Client: My target is a lipocalin-like domain-containing protein from a Saprospiraceae bacterium. The site spans several strands and their neighboring loops.

Target sequence: MKPFSFFLLLSLLALIACNKEDDTPEPSPGNCIVQYTYNGVETTDVVIACTYLDGTLNVGATGVDDSQIQIDPITAPGTFSSLNNDPMVFVAIKLDDGTQVFGVDVTVKVEKLTATESSGTFSGEFADFAGGMYTITGGKFEAAY

Starting minibinder, 63 residues: NFEEEIEEIIEEAEEVLKKGGKSNKPFAEVLKIKVMLLKNSKSPKIRKRLFKSIKFLLKKAKQ

This is the structural model for those sequences.
């Protein structure tokens, strides 16, 4: 008579229900955005192209999107300046009135950088081709590639 | 003389843009935009910042 051993063995199988949540989120085409604040007004810009290829991060495409962030090269999260940078840092925004402005003293903080996505913040001074100067705050980007 | 340095760096940058050839196209576009901003800027603060930025890009191009 062995009533003791077969009653205890059944409890071990309950652990096999370890849920395989495949937490690999599918990339979303809509996760390609730039946000910023100018004159107290928040803007969200959905950009067409986000890429991370050969150590070059692009959020938005030159001549196509209203907003663009480029850092080249970048291999890890960090804080990057358009003035004293190594790597190159480029930021461009088209304001709601159609004014194209370019970063002249901008800091980009890349908080996340992986092979499939990145995110971060930016802020600083921008200029247009007519000598106008613009302060942008609350900059944020999210990029899936 | 800072204005002389500005004129010299613009000439150097324009020479790099003119040669073009092997240049990374996104690098060349960024350099061109910054040169145009510097040429059109009247603010001493912006001119100094653009000078530093262009100087850095030209240094990177020589590597």
């Amino acid at each position: 008579m062995k009533p003791f051993s077969f009653f205890l063995l059944l409890s071990l199988l309950a652990l096999i229900a370890c849920n395989k949540e495949d937490d690999t989120p599918e990339p979303s085409p809509g996760n390609c955005i730039v946000q910023y604040t100018y004159n107290g007004v928040e803007t969200t810009d959905v950009v067409i192209a986000c890429t991370y290829l050969d150590g070059t991060l692009n959020v938005g495409a030159t001549g196509v999107d209203d907003s663009q962030i480029q850092i080249d090269p970048i291999t890890a999260p960090g804080t990057f300046s358009s003035l004293n940078n190594d790597p190159m840092v480029f930021v461009a925004i088209k304001l709601d009135d159609g004014t194209q402005v370019f970063g002249v003293d901008v800091t980009v903080k890349v908080e996340k950088l992986t092979a499939t996505e990145s995110s971060g913040t930016f802020s600083g001074e921008f200029a247009d081709f007519a000598g106008g100067m613009y302060t942008i705050t609350g900059g944020k980007f999210e990029a899936a590639y | 003389n800072f204005e002389e340095e500005i004129e010299e760096i613009i000439e150097e940058a324009e020479e790099v843009l003119k040669k073009g050839g092997k240049s990374n196209k996104p690098f060349a576009e960024v350099l061109k935009i910054k040169v145009m901003l510097l040429k059109n800027s009247k603010s001493p603060k912006i001119r100094k910042r653009l000078f530093k930025s262009i100087k850095f890009l030209l240094k990177k191009a020589k590597q």

Consultant: All structures and binding effects here are computed by a model, not measured. Each variant alters the binder and is compared with the best design so far; the contact partners I name belong to the target.

Client: What does arginine 49 to tyrosine do, in helix 3?

Consultant: The starting design has no reliable placement on the target, so Arg49 has no assignable contacts. The substitution is predicted to be neutral, and the placement stays uncertain.

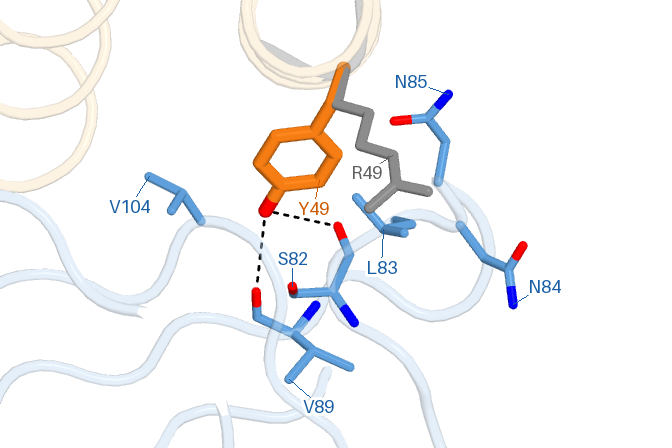
Arginine 49 (gray) to tyrosine (orange), with the old binder overlaid on the new pose and target residues including Leu83, Asn85 and Val104 in blue. Only one of the repeated predictions is pictured each time, with dashes for its possible hydrogen bonds; the description keeps to bonds found in a majority of the models.

Client: And phenylalanine 51 to valine, in the same helix?

Consultant: Phe51 has no dependable partners either. Predicted binding is about the same, with no trustworthy pose to interpret.

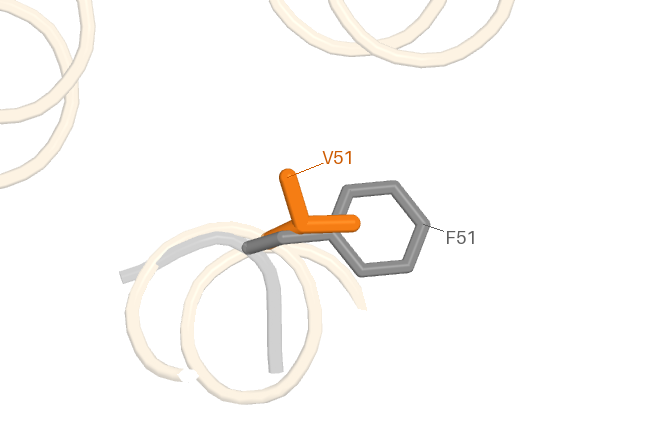
Phenylalanine 51 to valine, with no target residue near enough to draw.

Client: What about glutamate 29 to leucine, in helix 2?

Consultant: Glu29's contacts are likewise unknown. The modelled interaction hardly changes and the docking remains unresolved, so the starting design stays.

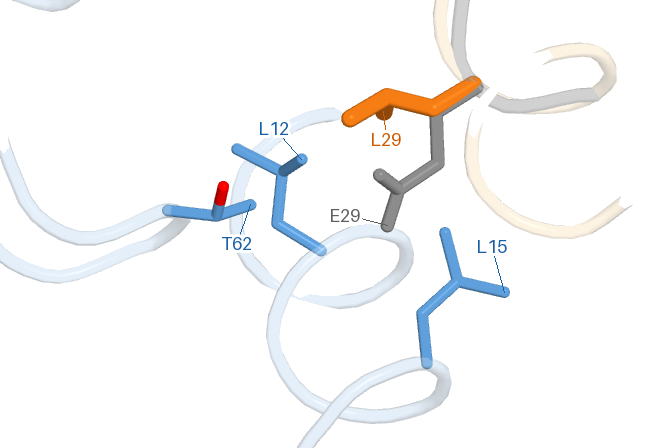
Glutamate 29 to leucine, with the old binder overlaid on the new pose near target Leu12, Leu15 and Thr62.

Client: Lysine 34 to tyrosine, also in helix 2?

Consultant: Lys34 has no defined partner. Predicted binding is far stronger, and this becomes the best design so far. The binder now takes a definite position, with Tyr34 against Phe90. An aromatic ring probably suits this nonpolar strand surface better than a flexible, charged lysine.

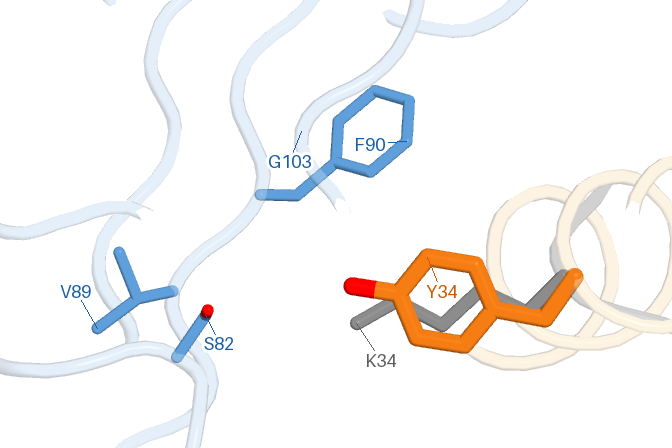
Lysine 34 to tyrosine, near target Ser82, Val89, Phe90 and Gly103.

Client: How does phenylalanine 56 to asparagine fare?

Consultant: Phe56, in helix 3, rests on loop residues Asn85 and Asp86. The substitution is computed to be favorable and is carried forward. Asn56 hydrogen-bonds to the Leu83 backbone and lies against Asn84. Elsewhere on the binder, Tyr34 trades Phe90 packing for a hydrogen bond to the Val89 backbone, Ser53 swaps one with Asn85 for one with the Ser82 backbone, and Lys52 meets Leu83. The smaller, polar side chain seems to fit the helix better to this loop.

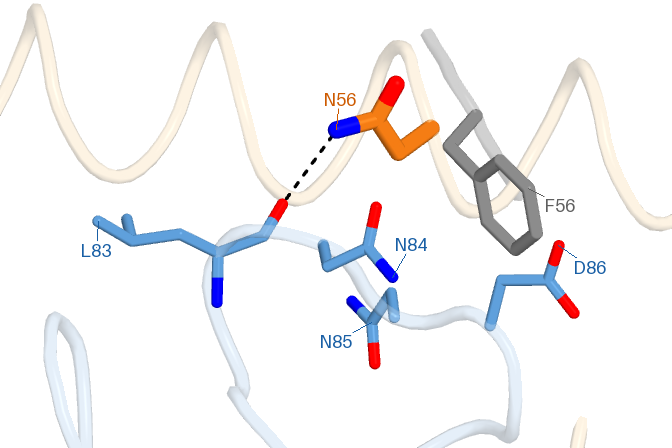
Phenylalanine 56 to asparagine, beside target Leu83, Asn84, Asn85 and Asp86.

Client: And leucine 50 to glutamate?

Consultant: Leu50, in helix 3, touches Val104 on a strand. The modelled interaction gets much weaker. Glu50 still reaches Val104, so the likely cost is burying a charge against a hydrophobic side chain.

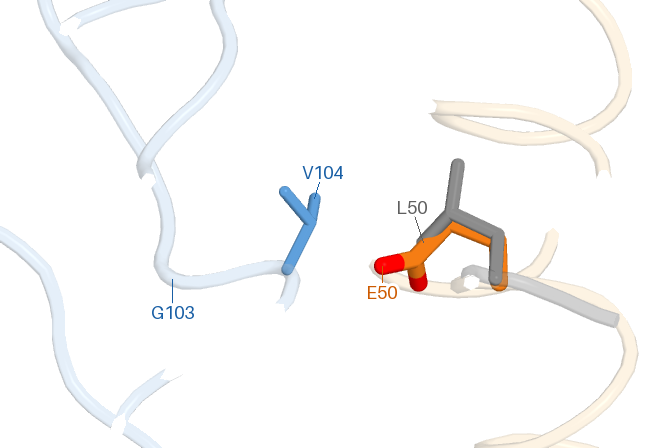
Leucine 50 to glutamate, near target Gly103 and Val104.

Client: What happens with leucine 37 to serine?

Consultant: Leu37, in helix 2, nestles among Phe102, Ala127, Asp128 and Phe129. Serine is predicted to be strongly deleterious. It keeps only the two phenylalanines, and binder Lys52 loses Leu83. New contacts from binder Tyr34 to Phe102 and binder Ile46 to Gly131 apparently cannot replace leucine's nonpolar bulk.

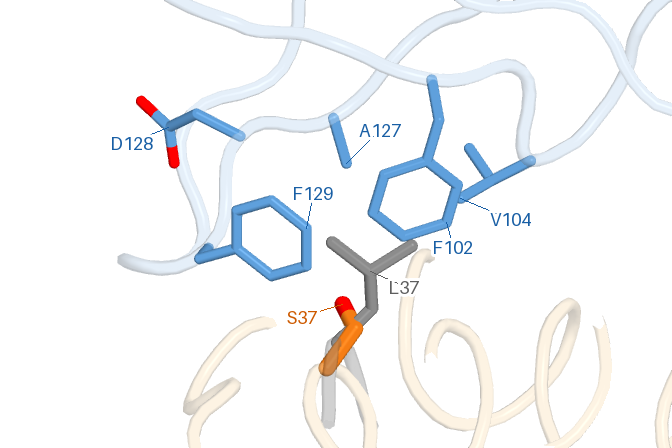
Leucine 37 to serine, among target Phe102, Ala127, Asp128 and Phe129.

Client: Lysine 52 to glutamate, in helix 3?

Consultant: Lys52 leans on Leu83, and predicted binding is weaker after the substitution. Glu52 only grazes that leucine, perhaps because it lacks lysine's long hydrocarbon stem.

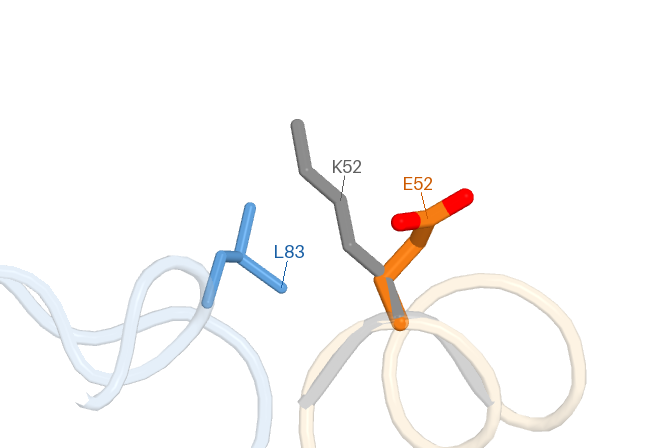
Lysine 52 to glutamate, beside target Leu83.

Client: What of phenylalanine 27 to methionine?

Consultant: Phe27, in helix 2, just brushes Met88. This variant is predicted to be neutral and is not kept. Met27 sits more fully against Met88, but that contact seems to add little.

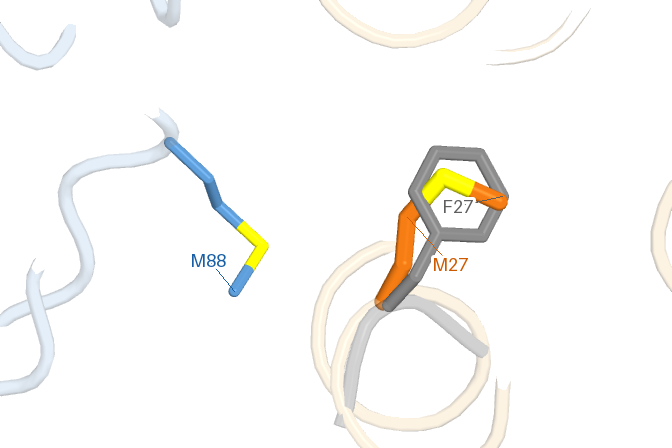
Phenylalanine 27 to methionine, beside target Met88.

Client: And tyrosine 34 to aspartate?

Consultant: Tyr34 hydrogen-bonds to Asn85 and the Val89 backbone. The substitution is computed to be highly unfavorable. Asp34 loses both bonds and scarcely reaches Asn85. It is probably too short and, like lysine, brings charge where a ring fits better.

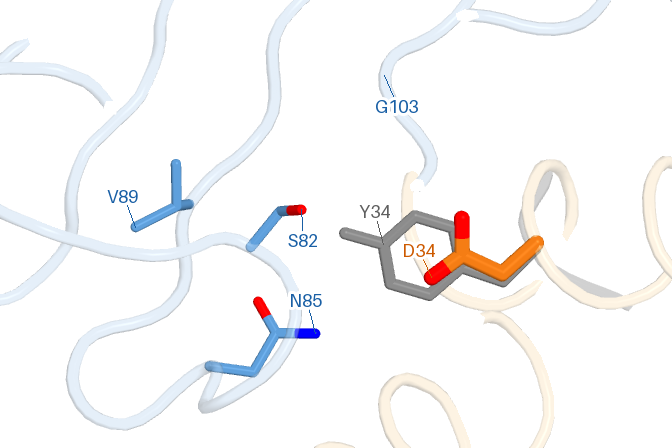
Tyrosine 34 to aspartate, near target Ser82, Asn85, Val89 and Gly103.

Client: What does arginine 49 to tyrosine do in the current design?

Consultant: Here Arg49 lies against Leu83 and Asp105, forming salt bridges with Asp105 and Glu125. The modelled interaction gets weaker. Tyr49 touches Leu83, Val104 and Asp105 and hydrogen-bonds to the aspartate, but that presumably falls short of charge pairing. The same substitution may look neutral in the starting design because there is no settled interface to disturb.

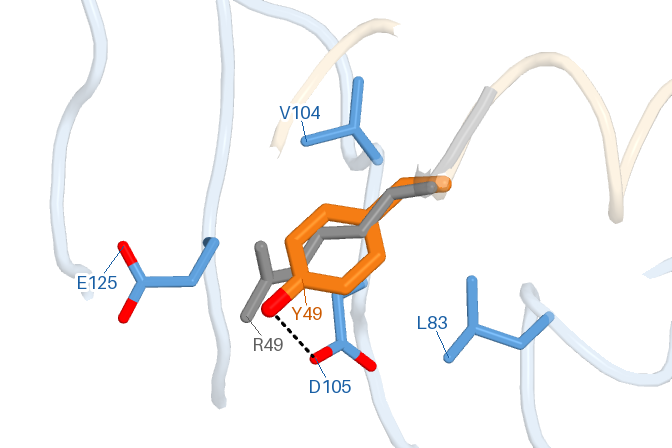
Arginine 49 to tyrosine, near target Leu83, Val104, Asp105 and Glu125.

Client: How about lysine 52 to asparagine?

Consultant: Lys52's partner is again Leu83. Asparagine is predicted to be deleterious. It makes no lasting contact, and hydrogen bonds vanish between binder Ser53's backbone and Asn85, and between binder Asn56 and the Leu83 backbone. Since an acidic and a neutral replacement both fall short, lost reach is a plausible shared cause.

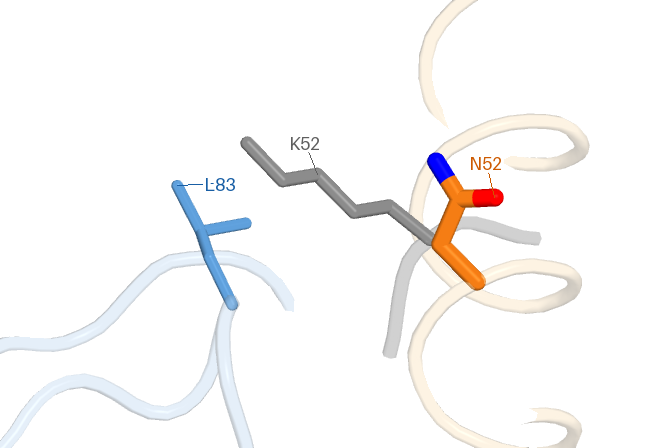
Lysine 52 to asparagine, beside target Leu83.

Client: Leucine 37 to aspartate?

Consultant: Leu37 covers the patch formed by Phe102, Ala127, Asp128 and Phe129. Predicted binding is far weaker, and the binder can no longer be placed reliably. As with serine, lost hydrophobic packing is the likely reason, possibly compounded by repulsion from Asp128.

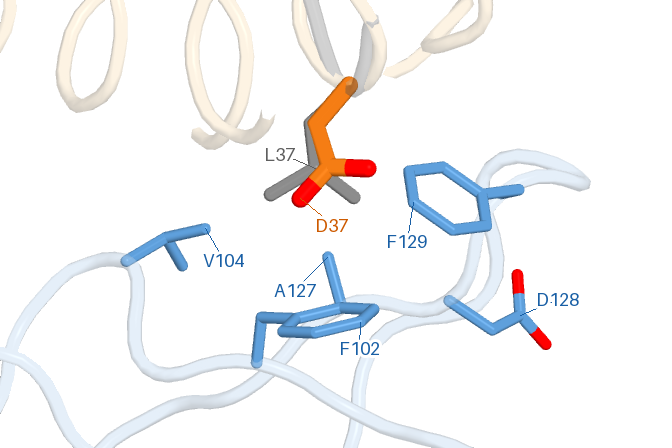
Leucine 37 to aspartate, overlaid on the earlier design's pose near target Phe102, Asp128 and Phe129.

Client: And asparagine 56 to tyrosine?

Consultant: Asn56 bonds to the Leu83 backbone and touches Asn84. Tyrosine is computed to be unfavorable. It rests on Asn85 and Asp86, as phenylalanine does, and the accompanying shifts at binder Tyr34, Lys52 and Ser53 reverse. Both rings give the same pattern, which suggests this loop prefers a compact hydrogen-bonding partner.

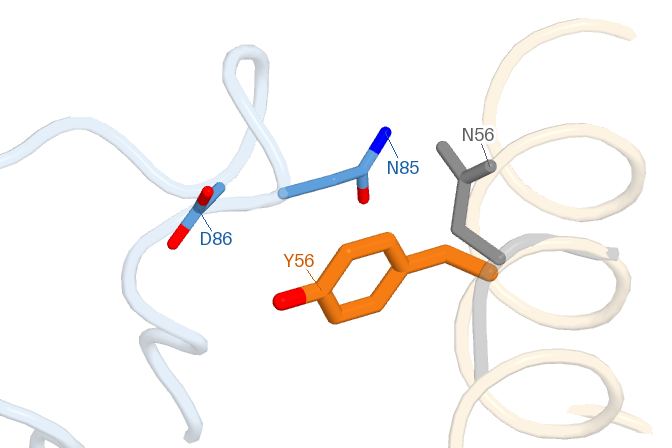
Asparagine 56 to tyrosine, with the old binder overlaid on the new pose near target Asn85 and Asp86.

Client: What about lysine 45 to leucine?

Consultant: Lys45, in helix 3, contacts Met133. Predicted binding is essentially unchanged, so lysine stays. Leu45 has no consistent partner, suggesting that this contact is dispensable.

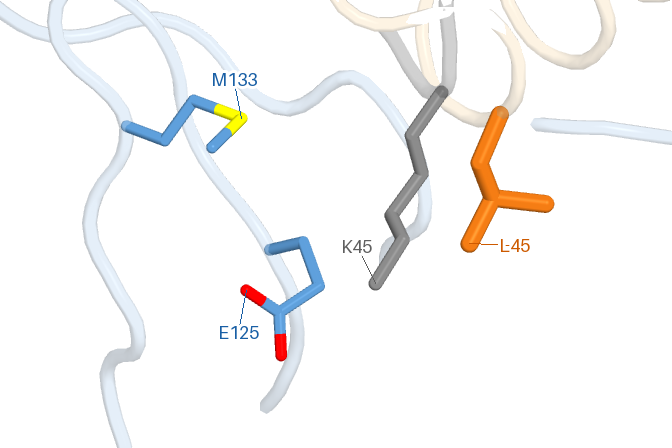
Lysine 45 to leucine, near target Glu125 and Met133.

Client: Isoleucine 33 to aspartate, in helix 2?

Consultant: Ile33 sits against Phe90, Phe102 and Phe129. The modelled interaction gets much weaker, and no dependable pose remains. These aromatic rings probably offer a carboxylate little in return for the water it must shed.

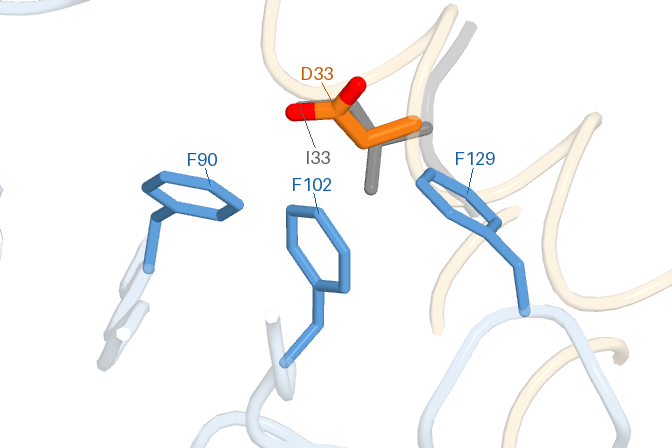
Isoleucine 33 to aspartate, near target Phe90, Phe102 and Phe129.

Client: And isoleucine 33 to lysine?

Consultant: Ile33 starts from that same phenylalanine cluster. Lysine is also predicted to be strongly deleterious, and it retains only Phe90. With either charge disfavored, the position appears to need a hydrophobic side chain.

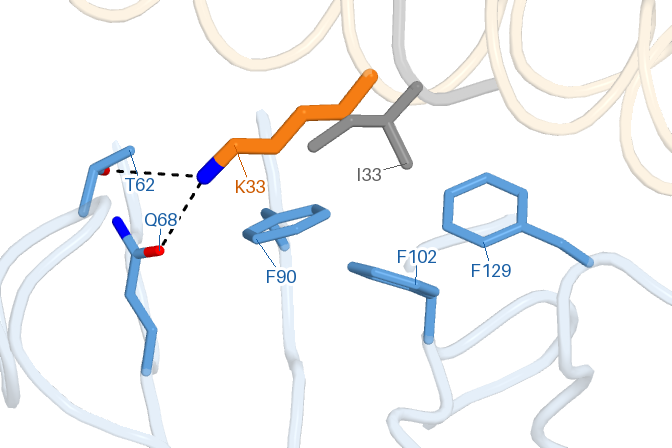
Isoleucine 33 to lysine, near target Thr62, Gln68, Phe90, Phe102 and Phe129.

Client: What does proline 26 to asparagine do?

Consultant: Pro26, in helix 2, makes only glancing contact with Gln70 and Met88. The substitution is predicted to be beneficial and is kept. Asn26 hydrogen-bonds to Thr62 and Gln70 and rests against the latter. Its amide likely helps by engaging polar groups that proline's ring cannot.

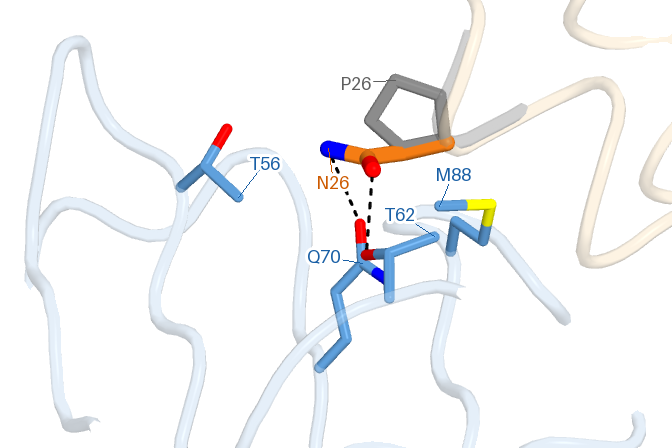
Proline 26 to asparagine, near target Thr56, Thr62, Gln70 and Met88.

Client: Which design is best overall?

Consultant: The one combining lysine 34 to tyrosine, phenylalanine 56 to asparagine and proline 26 to asparagine. Its predicted binding is far stronger than the starting design's, and its interface is modelled with confidence.

Final sequence: NFEEEIEEIIEEAEEVLKKGGKSNKNFAEVLKIYVMLLKNSKSPKIRKRLFKSIKNLLKKAKQ

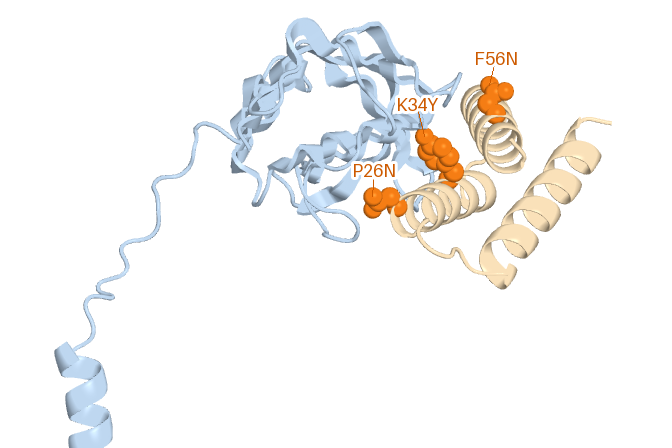
The final complex, with the target pale blue, the binder pale orange and the substituted side chains as orange spheres.

Client: So what does this target want from a binder?

Consultant: The predictions favor a hydrophobic center flanked by polar contacts. At the center, binder Ile33 and Leu37 cover the target's phenylalanine cluster, and binder Leu50 meets Val104. Position 34 favors tyrosine, which combines a ring with a hydrogen bond to the Val89 backbone.

Around them, the predictions favor asparagine at binder position 26 for Thr62 and Gln70, and at 56 for the Leu83 backbone. Arginine at 49 pairs with Asp105, while a long side chain such as lysine at 52 reaches Leu83. Positions 27 and 45 tolerate the one substitution each receives.

They argue most strongly against either charge at 33, lysine or aspartate at 34, serine or aspartate at 37, and glutamate at 50. Aromatic rings at 56, tyrosine at 49 and shorter polar side chains at 52 carry smaller but clear predicted costs.